Interviewer: What chemical problem does this site pose?

Designer: On flowering-promoting factor 1-like protein 3 from Triticeae, exposed backbone in strands and loops lies beside nonpolar side chains. A binder, here a nanobody, has to offer hydrogen bonds to the former while covering the latter. All structures and binding effects are computed rather than measured, and may be mistaken.

Interviewer: The target sequence is: MSGSGSGSGVWVFKNGVMQLQPEQPAAGRKALLYVPTGERMTTLELLERRLGAHGWERYYENRDIVQLHRRDGGIDLISLPRDFTKFRSTHMYDVVLKNRDSFKVVDVPT

The starting nanobody is: QWQLVESGGGLVQAGGSLRLSCTASGFTGIPDGMGWYRQTAGNEREWVAWIRLDGKANYADSVKGRFTISRDNAKNTVYLQMNSLKPEDTAVYYCAALKFSRSGLSARLYWGQGTPVTVSS

Folding the sequences together gives this model.
């Protein structure tokens, strides 16, 4: 079983075995919230604009990704999918860890 | 048992004003941020205005200059003064409150049930 989730399910370790389970129904999706304005990051353009206000600028890009680095010379990189429908909770937590006071992961009811 | 209760919605003619209020009850402190989103049928909730714990406010471009958000921390209440209303402001307005988690990586976003606003031409 691969580590990437290409479908709607996730692999979990349960009862001593790996099991394919559907993504958590009805509990809600994750979103990345920009704390200063209370905005949810819904597009790459918005997220990049808010990261830009905190010293991030483009370092590398191709058809699949945009990578940002810190203007001040820090070694951290943030990699974002160019297709924002692929923006997942792992990207969100990475943004939070590198910008602790400015972003938070929130649950979104659907 | 956190609850957000909105009030102040209704029907108003274009050019008119409304004041929405939202009171947070069941909170054991002051929310880390509060604000307003709005929603029309078939669309995602749109960010409108936000006020931080320190009192700094931010607004969507579509409402800047017409709407004012303010906060009374003693009453755990946030207000949205909506002036110069336009038909495109017609929506259900939702109060939102943000509470940081203990881990510091996530937060909980609480929602009220919504208060409808209709602006007639």

Both are numbered sequentially, without an antibody scheme. Is the candidate with Trp50Met and Ser106Phe a predicted upgrade or downgrade for binding?

Designer: A large downgrade. In the starting design, our baseline, Trp50 of CDR2 lies against target Thr37 and Gly38, and Ser106 of CDR3 meets target Val105. The candidate has no reliable pose. Flexible methionine may cover that surface less well than a flat indole ring, but either replacement could be responsible.

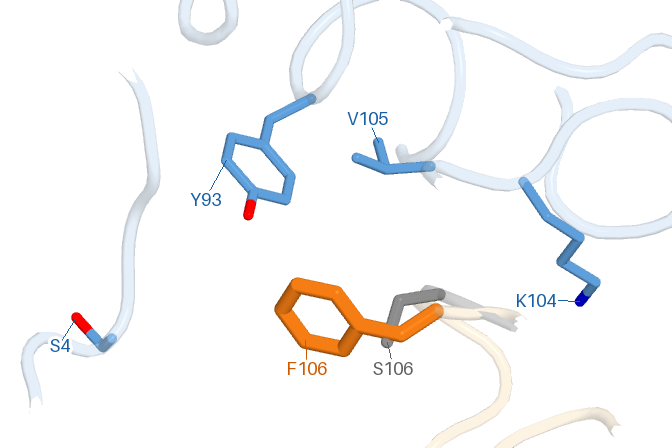
Ser106Phe, with the old side chain gray, the new one orange, and target residues including Tyr93, Lys104 and Val105 blue. Only one of the repeated predictions is pictured each time, with dashes for its possible hydrogen bonds; the description keeps to bonds found in a majority of the models.

Interviewer: True or false: with Trp50Tyr, Arg52Leu and Phe100Tyr, predicted binding falls below the baseline's.

Designer: True, far below. Besides Trp50, this changes CDR2's Arg52, which rests on target Pro36, and CDR3's Phe100, which contacts target Val35 and Lys104. The new contacts are uncertain. Keeping aromatic rings at 50 and 100 is not enough in this combination.

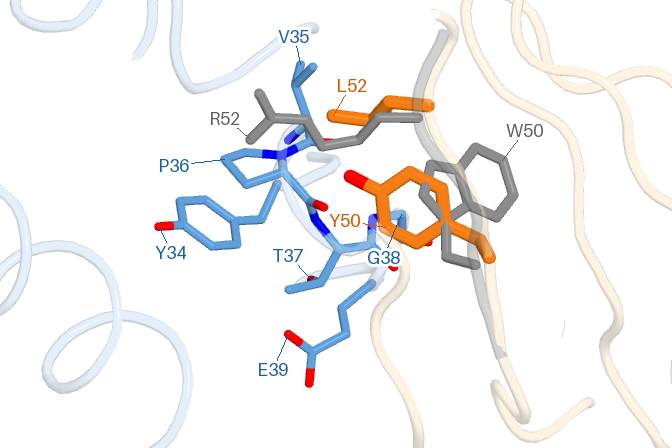
Trp50Tyr and Arg52Leu laid onto the earlier pose, beside target residues Tyr34 to Glu39.

Interviewer: Do Gly29Ser and Ser101Gly give better predicted affinity?

Designer: Yes, better, and both enter the baseline. Neither position 29 in CDR1 nor 101 in CDR3 steadily touches the target, before or after, so contacts don't explain it. Glycine permits unusual backbone angles, and removing or adding one might alter a loop's preferred shape.

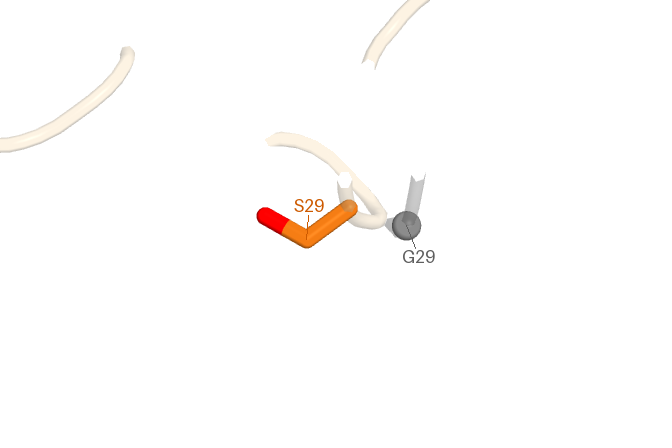
Gly29Ser, with the old binder laid onto the new pose and no target residue near enough to draw.

Interviewer: Is Ser106Leu with Leu109Val an upgrade or a downgrade?

Designer: A steep predicted downgrade. Ser106 only grazes target Lys104 and Val105, whereas leucine settles against Tyr93 and Val105. Further along CDR3, the shorter Val109 trades target Leu33 for Val106. The binder's Leu105 also loses target Tyr93, so the added bulk at 106 may gain its contact at a neighbour's expense.

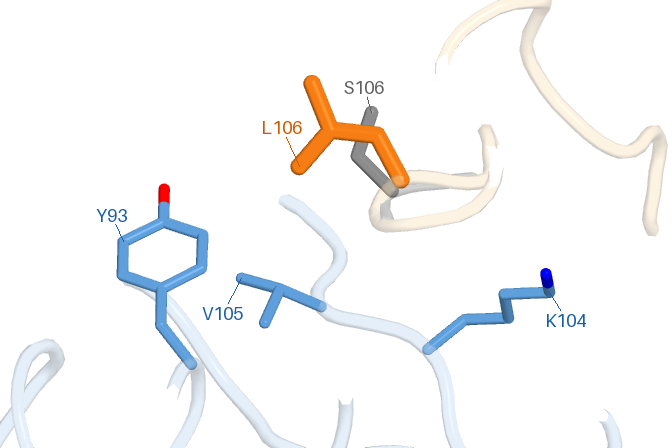
Ser106Leu beside target Tyr93, Lys104 and Val105.

Interviewer: True or false: with Ser106Thr, the nanobody is expected to bind less well than the baseline.

Designer: False; predicted binding improves, and threonine stays. It keeps serine's light contact with target Lys104 and Val105 and also brushes Tyr93. It retains the hydroxyl while adding a methyl group, and its branched shape favors extended backbone. That may suit a position whose neighbours, Leu105 and Ala107, both form backbone hydrogen bonds with target Val105.

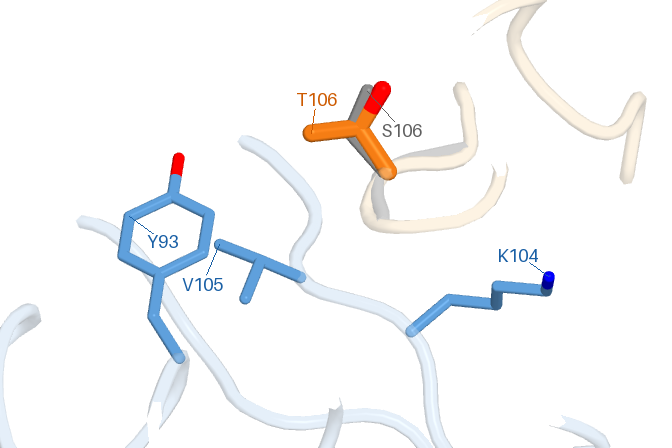
Ser106Thr beside target Tyr93, Lys104 and Val105.

Interviewer: Does Trp50Ser improve on this baseline's affinity?

Designer: No, predicted affinity is much poorer, and no dependable pose emerges. This replacement stands alone, so the loss belongs to position 50. Small, polar serine presumably cannot replace the broad face that tryptophan lays over target Thr37 and Gly38, where glycine's lack of a side chain lets a ring approach closely.

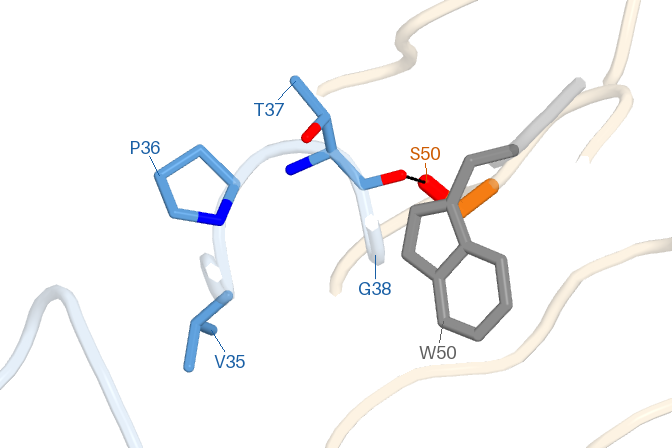
Trp50Ser beside target Val35, Pro36, Thr37 and Gly38.

Interviewer: Arg52Val with Leu98Trp: upgrade or downgrade?

Designer: A major downgrade in the prediction. In the baseline, Arg52 meets target Pro36, and Leu98 of CDR3 makes a nonpolar contact with target Leu33. Tryptophan may be too large there, but the candidate cannot be placed with confidence, and valine may contribute too.

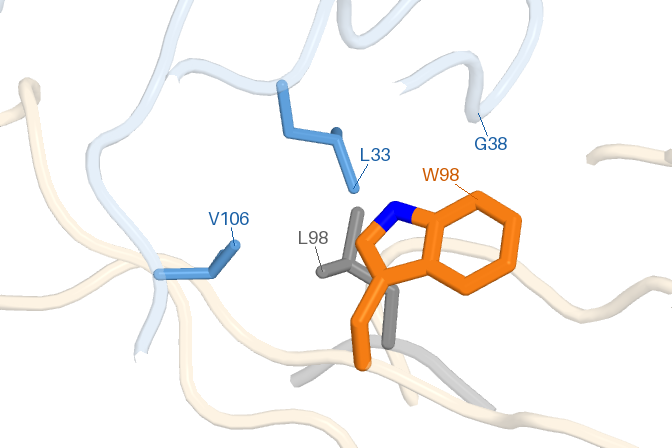
Leu98Trp laid onto the earlier pose, near target Leu33, Gly38 and Val106.

Interviewer: True or false: Ala57Thr, Phe100Tyr and Thr106Ser together weaken modelled binding.

Designer: True, greatly. Position 57 in CDR2 has no stable target contact either way. Tyr100 keeps phenylalanine's contacts with target Val35 and Lys104, while returning to Ser106 gives up the touch on target Tyr93 and reverses an earlier gain. Tyrosine's hydroxyl might also be costly to shield from water, but these small contact changes hardly explain so large a loss.

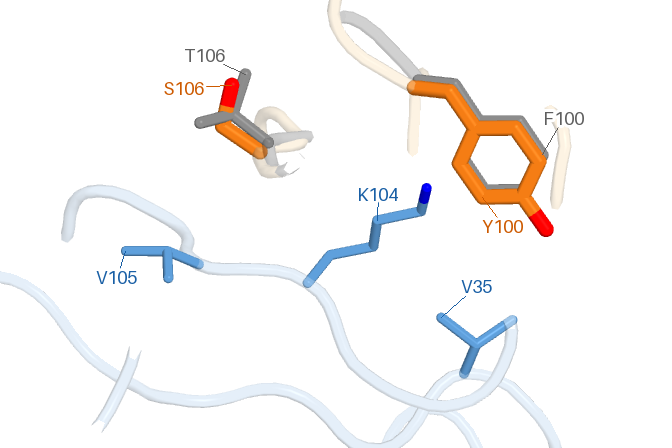
Phe100Tyr and Thr106Ser near target Val35, Lys104 and Val105, with the old binder laid onto the new pose.

Interviewer: Do Phe100Tyr, Leu105Phe and Leu109Val raise the computed affinity?

Designer: No, they lower it. Leu105 sits against the target's helical Tyr93, Val96 and Leu97. Phenylalanine keeps those contacts and the backbone bond to target Val105, and also reaches Arg100. The binder's Tyr100 retains its partners, while Val109 leaves target Leu33 and Arg40 for Val106. The wider reach at 105 brings no net gain in this company, though its own effect is unknown.

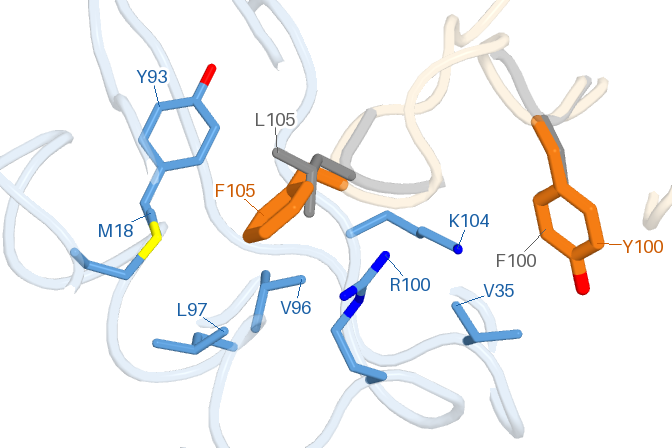
Leu105Phe and Phe100Tyr near target Val35, Tyr93, Val96, Leu97, Arg100 and Lys104, with the old binder laid onto the new pose.

Interviewer: Is Leu105Tyr with Ala107Val a step up or down?

Designer: A long step down for predicted binding, with no trustworthy pose. Both original residues pair their backbone with target Val105, and Ala107 also lies against target Lys104. Enlarging both side chains could prevent the close approach that this pairing requires.

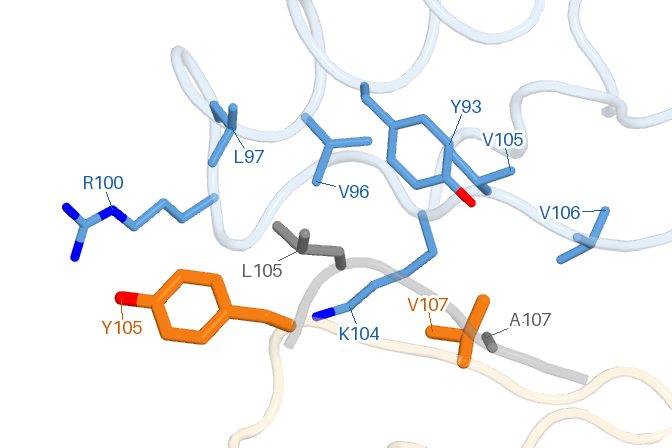
Leu105Tyr and Ala107Val laid onto the earlier pose, near target Tyr93, Val96, Leu97, Lys104 and Val105.

Interviewer: True or false: with Asn58Leu and Leu109His, predicted binding falls short of the baseline's.

Designer: True, by a wide margin. Asn58 in CDR2 contacts target Thr37, and Leu109 contacts target Leu33 and Arg40. One replacement removes a polar amide beside a loop, and the other puts a polar ring beside a leucine. Either could be a mismatch, but the new arrangement is unresolved.

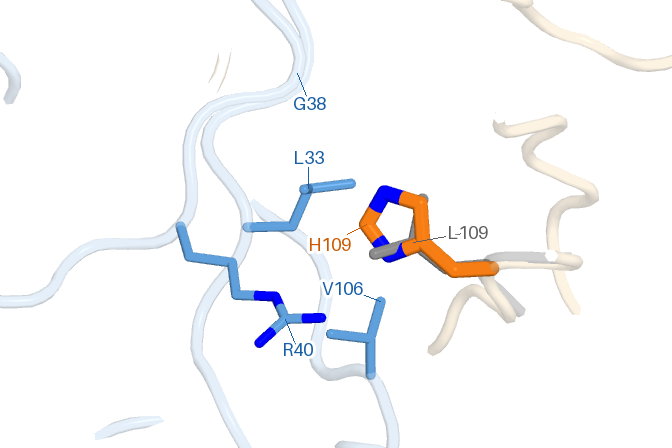
Leu109His near target Leu33, Gly38, Arg40 and Val106.

Interviewer: Does combining Trp50Asn, Arg52Val and Thr106Asn give better affinity?

Designer: No, computed affinity is far poorer, and the pose is uncertain. Trp50 and Arg52 together cover target Pro36 through Gly38, and shortening both probably uncovers that stretch. Any effect of replacing Thr106, with its light contacts, cannot be separated from theirs.

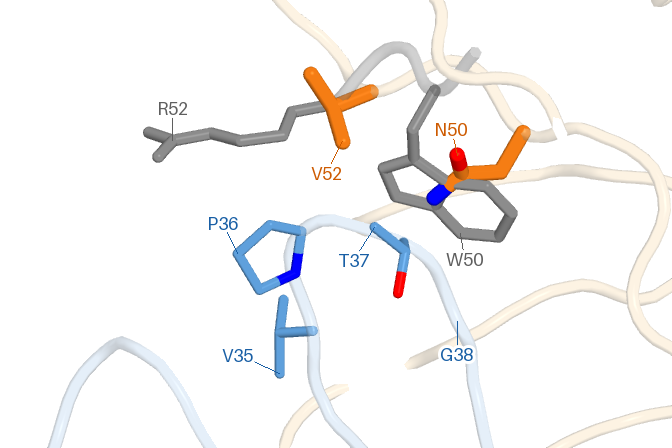
Trp50Asn and Arg52Val beside target Val35, Pro36, Thr37 and Gly38.

Interviewer: Are Gly55Arg, Asn58His and Ser103Asp an upgrade or a downgrade?

Designer: A predicted upgrade, and all three join the baseline. Histidine preserves asparagine's contact with target Thr37 and adds a hydrogen bond to the backbone of Pro36, whose carbonyl can accept one from a ring NH. Positions 55 in CDR2 and 103 in CDR3 have no persistent target contact before or after. The new bond is a plausible cause, but the added charges could matter too.

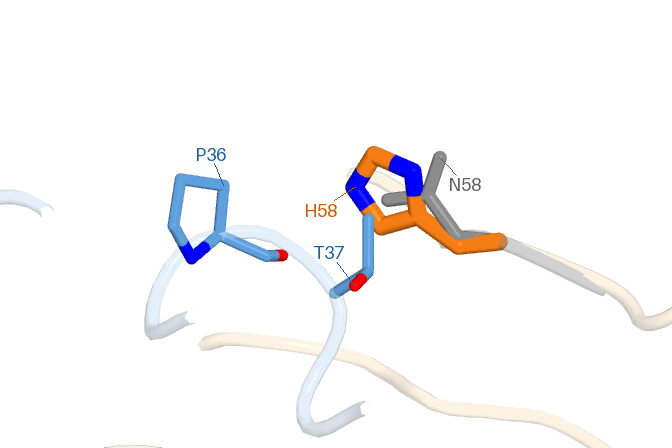
Asn58His beside target Pro36 and Thr37.

Interviewer: True or false: Phe100Leu is expected to bind less well than this baseline.

Designer: False; it is predicted to bind about as well, and the baseline keeps phenylalanine. Leucine touches the same target residues, Val35 and Lys104. Valine and the hydrocarbon stem of lysine offer nonpolar surface, which apparently needs no aromatic ring to cover it.

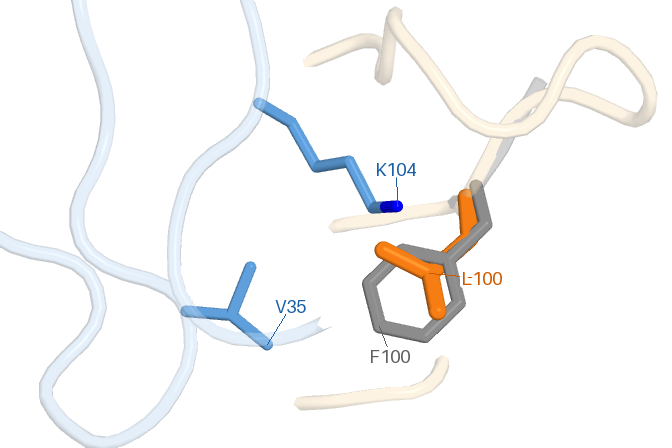
Phe100Leu beside target Val35 and Lys104, with the old binder laid onto the new pose.

Interviewer: Does Arg52Val alone give better predicted affinity?

Designer: No, much poorer. Valine keeps the contact with target Pro36 and adds Val35, but the binder's framework Tyr37 loses its hydrogen bond to the backbone of target Arg40. This suggests that arginine helps seat the nanobody in a way that extra local contact cannot make up for.

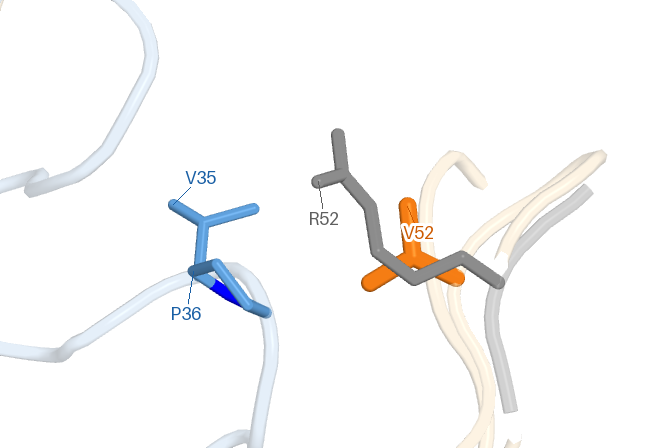
Arg52Val beside target Val35 and Pro36, with the old binder laid onto the new pose.

Interviewer: Phe100Tyr with Thr106Val: upgrade or downgrade?

Designer: A large predicted downgrade. Tyr100 still meets target Val35 and Lys104. Val106 presses more fully on target Tyr93 but loses threonine's light touches on Lys104 and Val105. Elsewhere, binder Glu44 gains a salt bridge with target Arg29, Leu98 reaches target Val35, and Leu109 reaches target Val106. Those gains don't explain the outcome. The hydroxyl added at 100, or the one removed at 106, may be the cost.

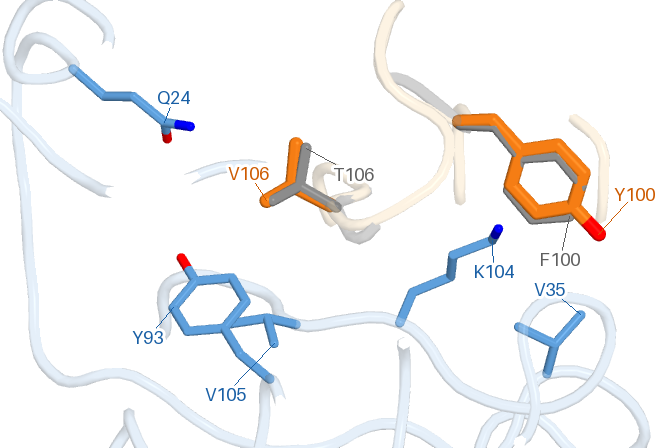
Phe100Tyr and Thr106Val near target Val35, Tyr93, Lys104 and Val105, with the old binder laid onto the new pose.

Interviewer: True or false: Leu98Arg leaves modelled binding weaker than the baseline's.

Designer: True, far weaker, with no convincing pose. Leucine pairs with target Leu33, hydrocarbon against hydrocarbon. Arginine probably brings too much length, and a charge that is expensive to bury.

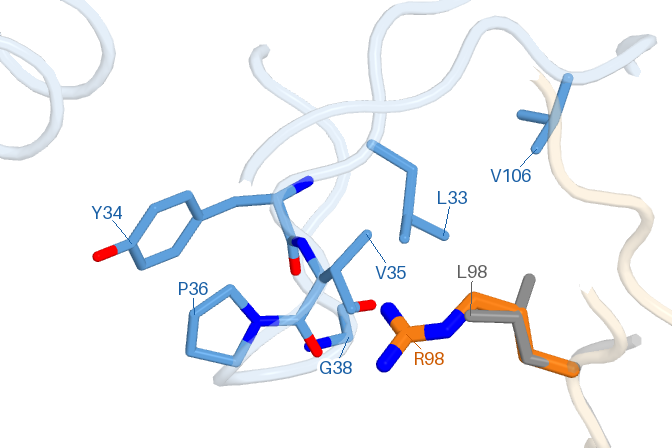
Leu98Arg laid onto the earlier pose, near target Leu33, Val35 and Val106.

Interviewer: Which design comes out best overall?

Designer: The one carrying Gly29Ser, Gly55Arg, Asn58His, Ser101Gly, Ser103Asp and Ser106Thr. It is predicted to bind far better than the start, with a confidently modelled interface. Its sequence is: QWQLVESGGGLVQAGGSLRLSCTASGFTSIPDGMGWYRQTAGNEREWVAWIRLDRKAHYADSVKGRFTISRDNAKNTVYLQMNSLKPEDTAVYYCAALKFGRDGLTARLYWGQGTPVTVSS

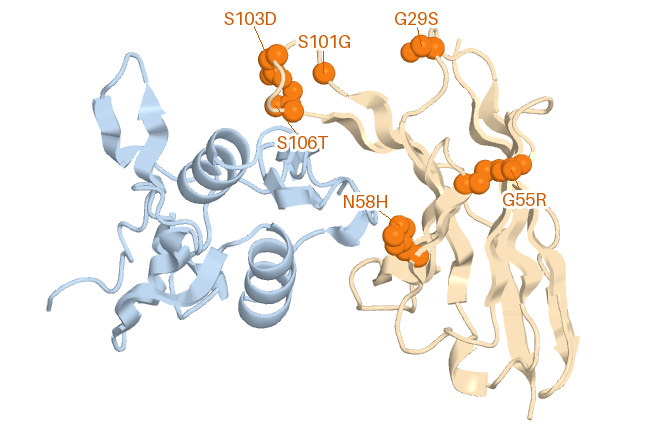
The final complex, with the target pale blue, the binder pale orange and the changed side chains as orange spheres.

Interviewer: So what does this target want from a binder?

Designer: The predictions favor hydrogen bonds to its backbone, surrounded by well-fitted side chains. Along target Pro36 to Arg40, those bonds come from the binder's His58 and framework Tyr37, Arg45 and Trp47. Beside them, the broad ring of Trp50 and the long side chain of Arg52 are worth keeping.

In CDR3, the backbones of Gly104, Leu105 and Ala107 engage target Lys104 and Val105, while Leu105 covers the helical patch. The favored side chains are leucine at 98 and 109 against target Leu33, phenylalanine or leucine at 100, and threonine at 106. Framework Trp111 adds cover over target Pro109.

The predictions argue most directly against serine at 50, valine at 52 and arginine at 98. Tyrosine at 100, larger residues at 105 to 107, and valine or histidine at 109 also warrant caution, though they appear only in combinations. Extra contacts are not enough in themselves to improve predicted binding.